Scientist: The target is a STAS domain-containing protein from Oceanospirillales, possibly just one domain of it: MNTVEVTAPGKIALKGAVDVDTAAELEVAGMALIDSQVSPLWEVDLSAVTRADSAALALLLSWMRDAGNKQIGLTFTGFPDELMALAGVCGVDSLLPMA

The starting design is a 69-residue minibinder: SEEELSRNADYLIKAWEAYLQIKGFSPAEVEEAVRELRELKEELMSSGVKNDFPEIARELRKRFEKFLQ

The predicted pose of the binder on its target:
């Protein structure tokens, strides 16, 4: 099971599997939530993500790109160790704004 | 599976596309990088490189880092 939802003003959470099968819908849904509220800064809570692959990484970077184009800042919390390791292997870990 | 491997590699390239866009590379530079990475992916998958995502990812990363220089 997987979801993205607003958990507090300026905060969204990803839950469950974020992978090649789920990421496209989660990407669209999450950006729509960010667009639904006027906030210059959003926290993205990843502590409930149970599985993540390269699609999860692509999703996060796509959100950063799209939010940045709208001058919305993102920070990530609860970043899973396995996803951070993947980001490091892929050479993009230094770009990720951790809280 | 070979399909899952291909989809994962495509997403890795998509992640790097977003990375280059965030870093301010021009649309033309991003398009060229993505094209080269996709061509290499197809070559690696067709050349008998086993269904091994870490090996494919490592080769793609070497090419990607070339664009960062």
């Amino acid at each position: 099971m997987n979801t993205v939802e607003v958990t507090a003003p300026g905060k969204i959470a990803l839950k469950g599997a974020v992978d090649v099968d789920t990421a496209a819908e989660l990407e669209v849904a999450g950006m729509a939530l960010i667009d639904s509220q006027v906030s210059p800064l959003w926290e993205v809570d990843l502590s409930a993500v149970t599985r993540a692959d390269s699609a999860a990484l692509a999703l996060l970077l796509s959100w950063m790109r799209d939010a940045g184009n709208k001058q919305i800042g993102l920070t990530f919390t609860g970043f899973p160790d396995e996803l951070m390791a993947l980001a490091g292997v892929c050479g993009v870990d230094s770009l990720l704004p951790m809280a | 599976s070979e399909e899952e491997l291909s989809r994962n590699a495509d997403y890795l390239i998509k992640a790097w596309e977003a990375y280059l866009q965030i870093k301010g590379f021009s649309p033309a530079e991003v398009e060229e990088a993505v094209r080269e990475l996709r061509e290499l992916k197809e070559e690696l998958m067709s050349s008998g490189v086993k269904n091994d995502f870490p090996e494919i990812a490592r080769e793609l990363r070497k090419r990607f880092e070339k664009f960062l220089q």

Where do they meet?

Colleague: Binder helix 1 lies across a largely hydrophobic surface formed by target helices around S54–R65 and L86–L95, with the target's V20–D21 loop at one end. Binder R61 reaches in from helix 3. The structures and binding effects are all computed, so they may be mistaken.

Scientist: What does R7→K/Y19→F/I22→L do?

Colleague: Predicted binding is about unchanged. Binder F19 still rests on target V92 and L95, and L22 on target M64, R65 and L95. K7 touches target V20 but loses arginine's backbone hydrogen bond there and its salt bridge to target D21, so those bonds seem dispensable here.

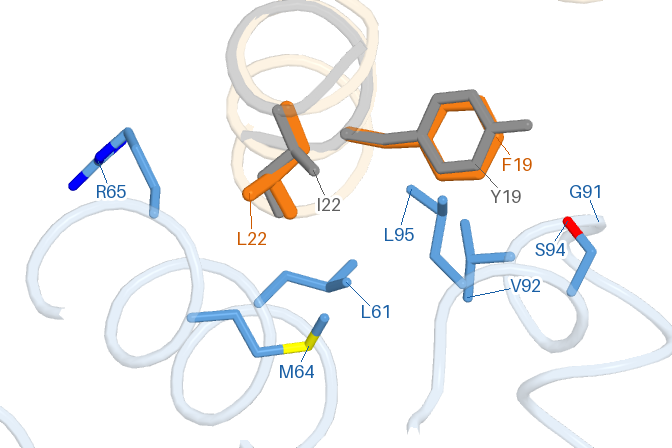
Y19→F and I22→L near target M64, R65, V92 and L95, with old side chains gray, new ones orange and target residues blue. Only one of the repeated predictions is pictured each time, with dashes for its possible hydrogen bonds; the text counts only contacts that most of the models share.

Scientist: And L12→A/A18→F/F53→V?

Colleague: The modelled interaction gets much weaker. Binder A12 only grazes target C90, which leucine covered, and V53 loses a faint contact with target S54. Alanine at 18 touched only target L61, whereas F18 also meets A58, S62 and R65. Lost packing and crowding could both contribute.

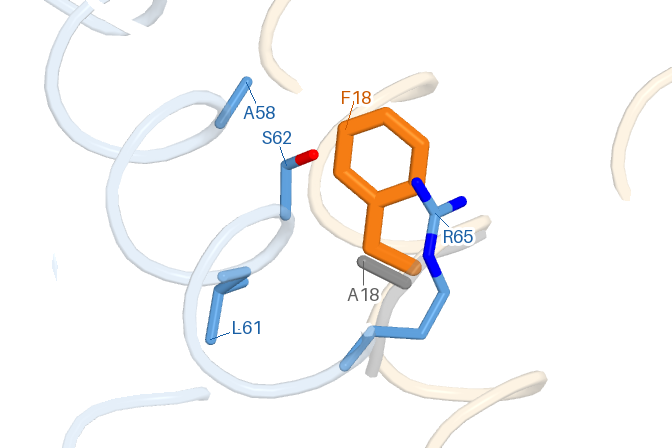
A18→F beside target A58, L61, S62 and R65.

Scientist: How about N8→W/A18→H/R61→M?

Colleague: That is expected to hurt badly, and no reliable binding arrangement emerges. Binder N8 had hydrogen-bonded to target S54, and R61 to the backbone of target G88 and V89. Losing side-chain bonds or adding bulk at 8 and 18 might be responsible.

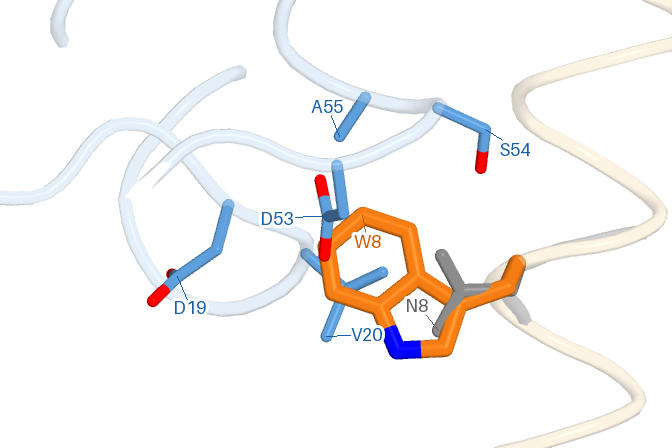
N8→W overlaid on the earlier pose, near target V20, D53 and S54.

Scientist: What happens with A15→V/P54→E?

Colleague: The modelled interface improves, making this the current lead. Binder V15 keeps alanine's contacts with target L57 and A58 and adds V92, while L12 shifts from target C90 to S54. Binder position 54 has no stable contact as either residue. Fuller hydrophobic packing may help, but this trial cannot separate the two substitutions.

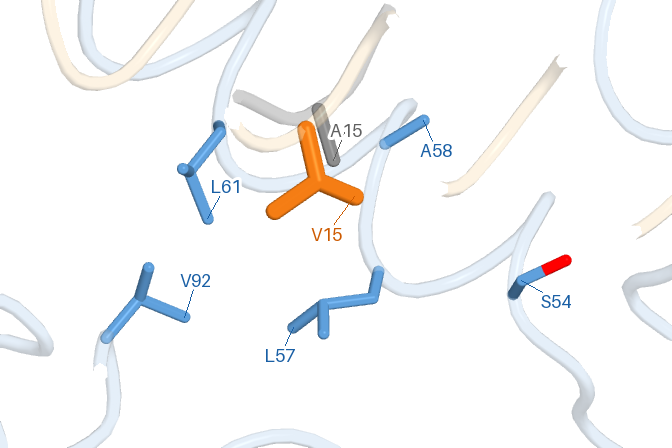
A15→V among target L57, A58 and V92.

Scientist: Building on that, Y11→F/V15→R/I22→M?

Colleague: It is far less likely to bind, by the model, which cannot place it with confidence. Binder F11 and M22 stay hydrophobic, but R15 puts a long, charged side chain where valine met target L57, A58 and V92. That is a plausible culprit, though it is not tested alone.

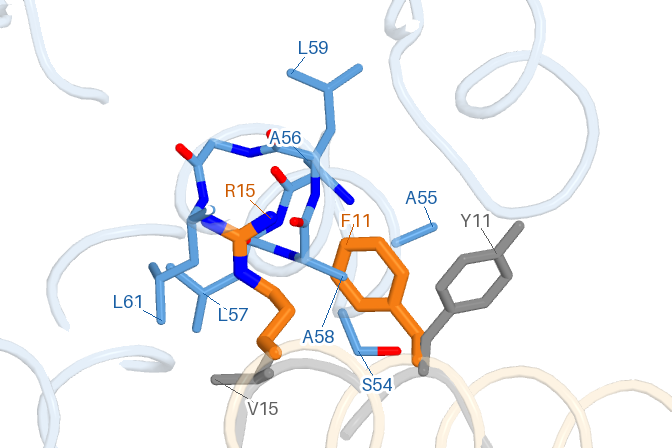
Y11→F and V15→R overlaid on the earlier pose, near target S54, A55, L57 and A58.

Scientist: What about Y11→D/L12→Q?

Colleague: The pair is predicted to weaken binding, and the binder docks differently. Its Y11 ring covered target V20, S54, A55 and A58, whereas D11 merely brushes target L86, V89 and C90. Binder Q12 sits on target C90 instead of S54. These polar replacements probably remove packing that holds the helix in place.

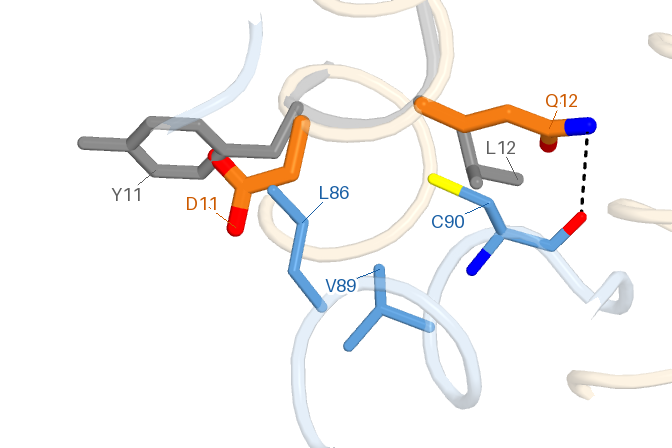
Y11→D and L12→Q near target L86, V89 and C90, with the old binder overlaid on the new pose.

Scientist: And V15→L/W16→I/R61→V?

Colleague: The modelled interface deteriorates sharply, with an altered pose. Binder L15 adds contacts with target L61 and C90. However, I16 and V61 lose hold of the target, giving up hydrogen bonds to its G88–C90 backbone. Neither side chain can donate such a bond, which may outweigh the extra packing.

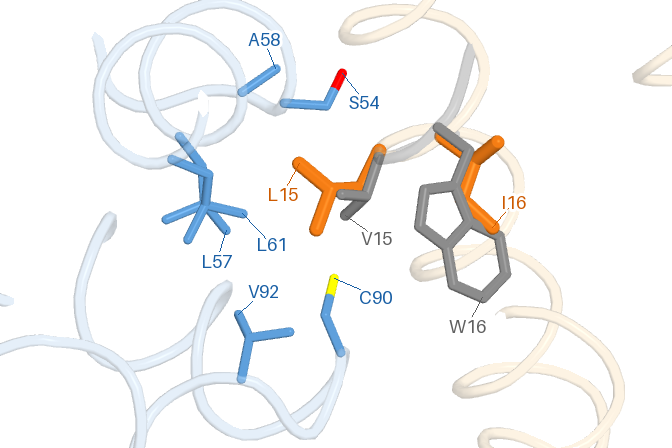
V15→L and W16→I near target L57, L61, C90 and V92, with the old binder overlaid on the new pose.

Scientist: How does Y11→W/A57→K/R61→K fare?

Colleague: Predicted binding weakens greatly. Binder W11 extends to target A23 and A24, but R7 and N8 each lose a hydrogen bond, perhaps displaced by the larger ring. Binder K61 still bonds to target V89 but no longer G88, and K57 only grazes target L86.

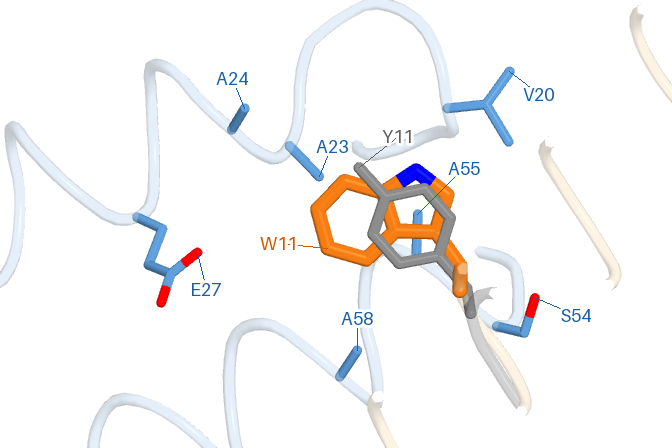
Y11→W near target V20, A23, A24, S54 and A58.

Scientist: What comes of N8→S/A18→W/R61→Q?

Colleague: The modelled interaction is much weaker. Binder W18 bonds to target L61's backbone and reaches M64, V92 and L95, while binder Q21 and I22 lose packing against target R65. The ring may crowd its neighbours out. Binder S8 keeps only the backbone bond to target S54, and Q61 only the bond to target V89.

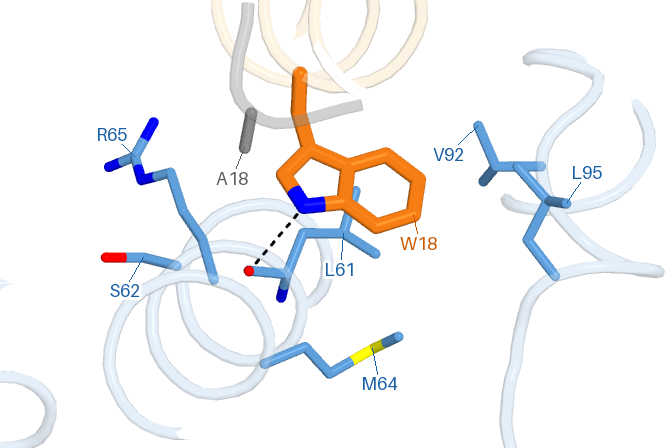
A18→W among target L61, M64, V92 and L95.

Scientist: And R7→E/W16→N/Y19→Q?

Colleague: Those are expected to hurt considerably. Binder E7 replaces the salt bridge to target D21 with a likely repulsion. N16 loses tryptophan's packing and hydrogen bond at target C90, perhaps being too short. Q19 still touches target V92 and L95, though binder I22 slips off target M64 and L95.

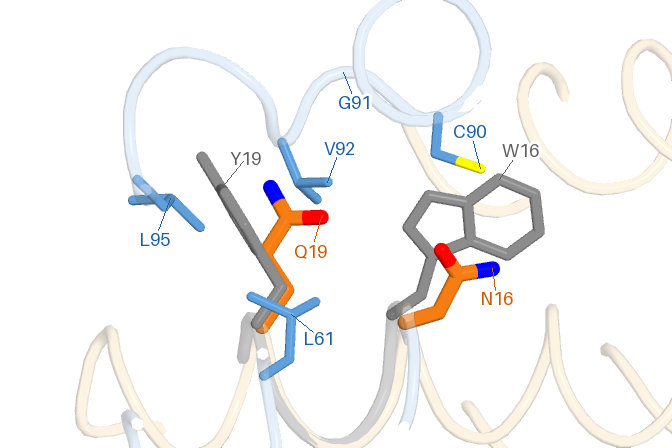
W16→N and Y19→Q near target C90, V92 and L95.

Scientist: What does E2→R/E4→R/W16→Y do?

Colleague: It is predicted to strengthen binding and becomes the current lead. Binder R4 forms a salt bridge with target D21 where glutamate had no lasting contact; R2 stays clear of the target. Y16 keeps the packing and backbone bond at target C90 and adds V92. Binder L12 returns to target C90, and F53 gains target L86. Better charge matching and ring fit could both contribute.

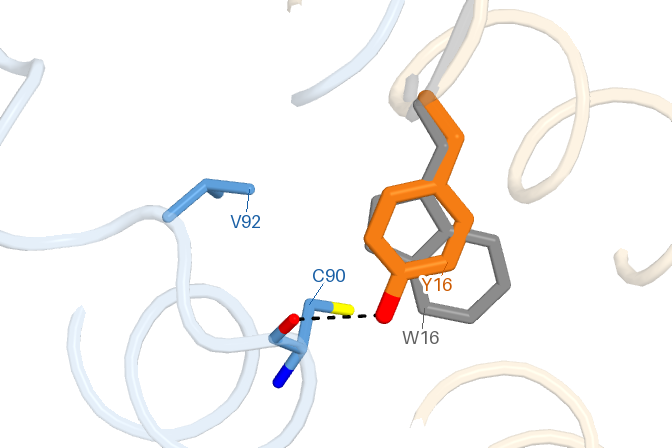
W16→Y beside target C90 and V92.

Scientist: From there, L12→Y/Q21→H?

Colleague: The modelled interface deteriorates. Binder Y12 spreads from target C90 onto S54 and L86, while binder F53 loses those same two partners, suggesting competition for space. H21 still touches target R65 but lacks glutamine's hydrogen bond.

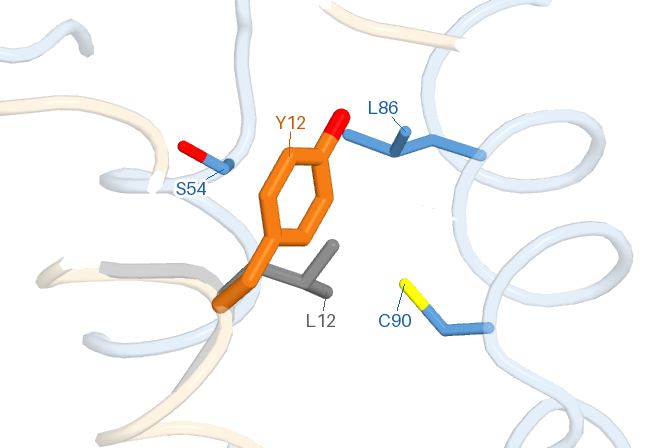
L12→Y beside target S54, L86 and C90.

Scientist: How about R7→E/L12→K/K23→D?

Colleague: Binding becomes much less likely, by the model, and the pose shifts. Binder E7 loses arginine's bonds to target V20 and D21, K12 hardly reaches target C90, and D23 loses a faint contact with target L95. An acid near target D21 and a charge replacing leucine are both plausible costs.

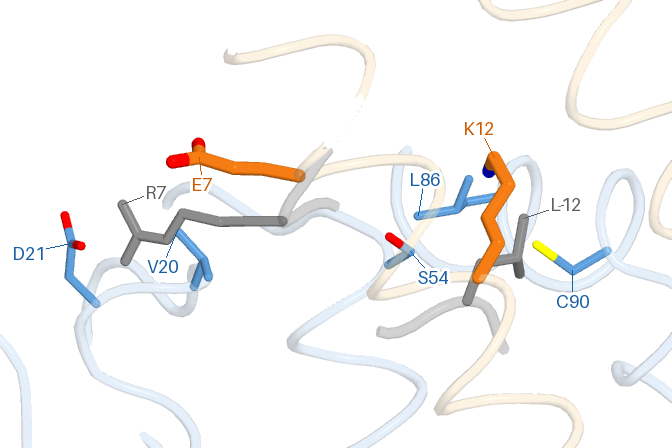
R7→E and L12→K near target V20, D21, L86 and C90.

Scientist: And V15→A/L20→M/E29→Q?

Colleague: The modelled interaction holds about steady. Binder A15 keeps target A58 but loses L57 and V92, while binder Y19, F53 and E54 gain contacts that may compensate. Positions 20 and 29 stay off the interface. Valine therefore seems optional in this background.

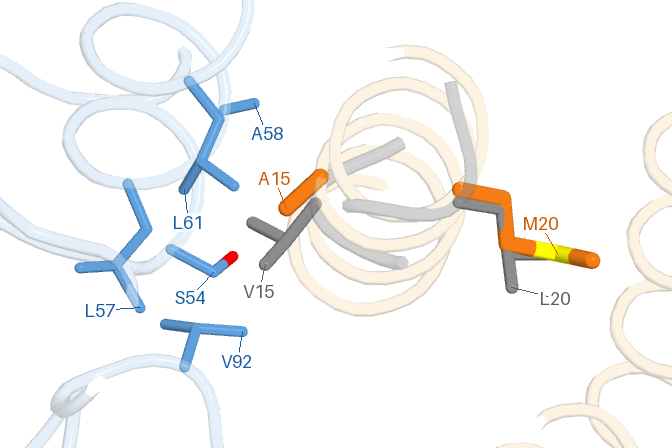
V15→A and L20→M, with target L57, A58 and V92 shown.

Scientist: What about N8→Q/Y19→A?

Colleague: Little change in binding is predicted. Binder Q8 keeps its backbone bond to target S54, moves its side-chain bond to target D53 and touches V20. Binder R4 gains a salt bridge to target D19. A19 gives up most of the packing on target V92 and L95, so either that ring matters little or the gains offset it.

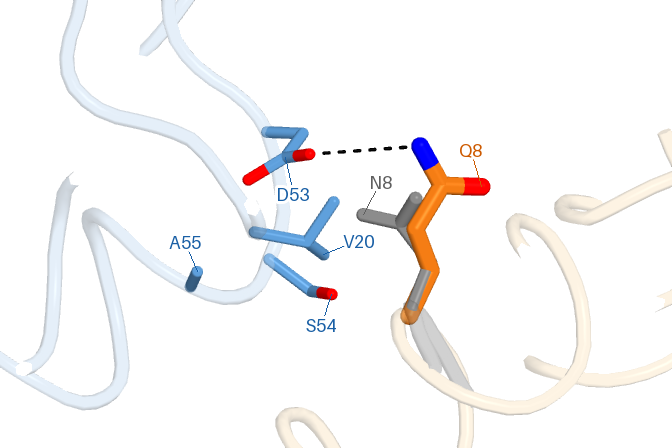
N8→Q near target V20, D53 and S54.

Scientist: And N8→Q/V15→A?

Colleague: It is about as likely to bind as the current lead, by the model. Binder Q8 again bonds to target D53, and R4 to target D19. A15 loses target V92 but keeps L57 and A58, apparently enough.

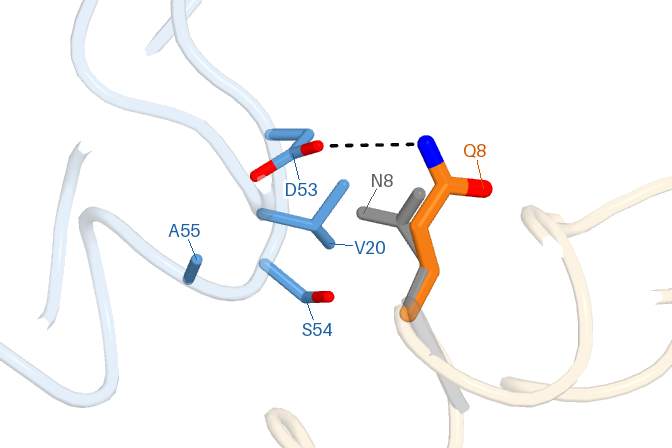
N8→Q beside target V20, D53, S54 and A55.

Scientist: What happens with N8→Q/K23→D/R63→E?

Colleague: That is expected neither to help nor to hurt appreciably. Binder Q8 bonds to target D53, D23 skims target L95 as lysine did, and position 63 stays off the interface. Tolerance of D23 here points toward E7 or K12 as the trouble in their shared trial.

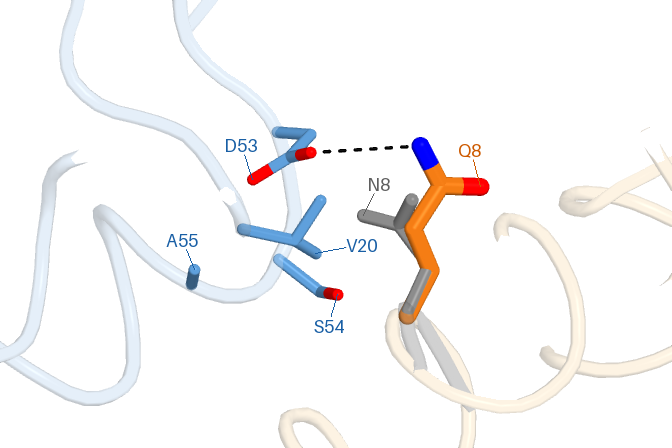
N8→Q with target D53, S54 and V20 nearby.

Scientist: And N8→M/K14→R?

Colleague: The modelled interface is about as good as before. Binder M8 loses asparagine's side-chain bond to target S54 but keeps the backbone one and touches target V20. R14 trades lysine's slight contact with target A58 for a salt bridge to target E27. The contacts don't explain why that brings no net gain.

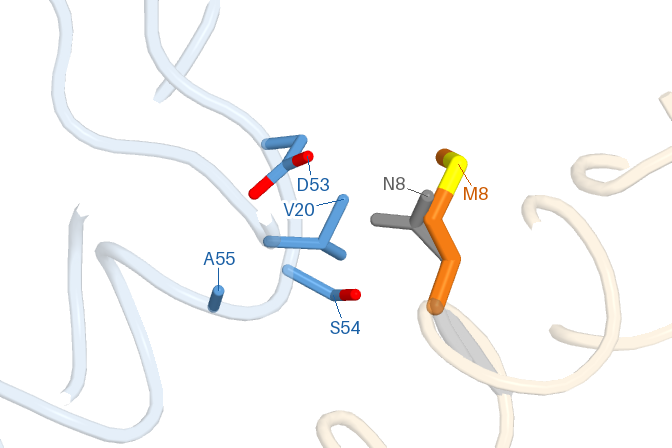
N8→M near target V20, D53 and S54.

Scientist: Which design comes out best overall?

Colleague: The one carrying A15→V/P54→E and E2→R/E4→R/W16→Y. It is predicted to bind far better than the start, with a confidently modelled interface: SRERLSRNADYLIKVYEAYLQIKGFSPAEVEEAVRELRELKEELMSSGVKNDFEEIARELRKRFEKFLQ

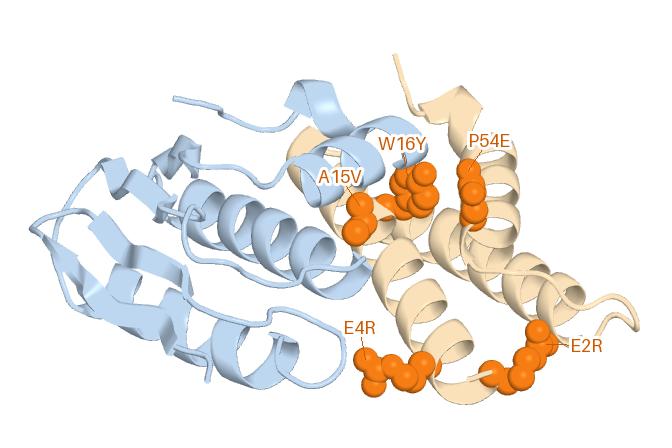
The final complex, with the target pale blue, the binder pale orange and side chains that differ from the start as orange spheres.

Scientist: So what does this target want from a binder?

Colleague: The predictions favor a helix with hydrophobic side chains of fitting size: binder Y11 over target V20 and S54–A58, L12 on target C90, valine or alanine at 15, a small residue at 18, and isoleucine or leucine at 22. At the edges, they favor positive charge at binder 4 and 7 near target D21, Q21 bonding to target R65, and donors to the target's G88–C90 backbone, namely tyrosine or tryptophan at 16 and arginine at 61. Binder positions 8 and 19 accept more variety.

They disfavor an acid at binder 7, charged residues at 11, 12 or 15, rings at 12 or 18, and replacing R61. Every trial changes several residues, so these individual preferences remain inferences.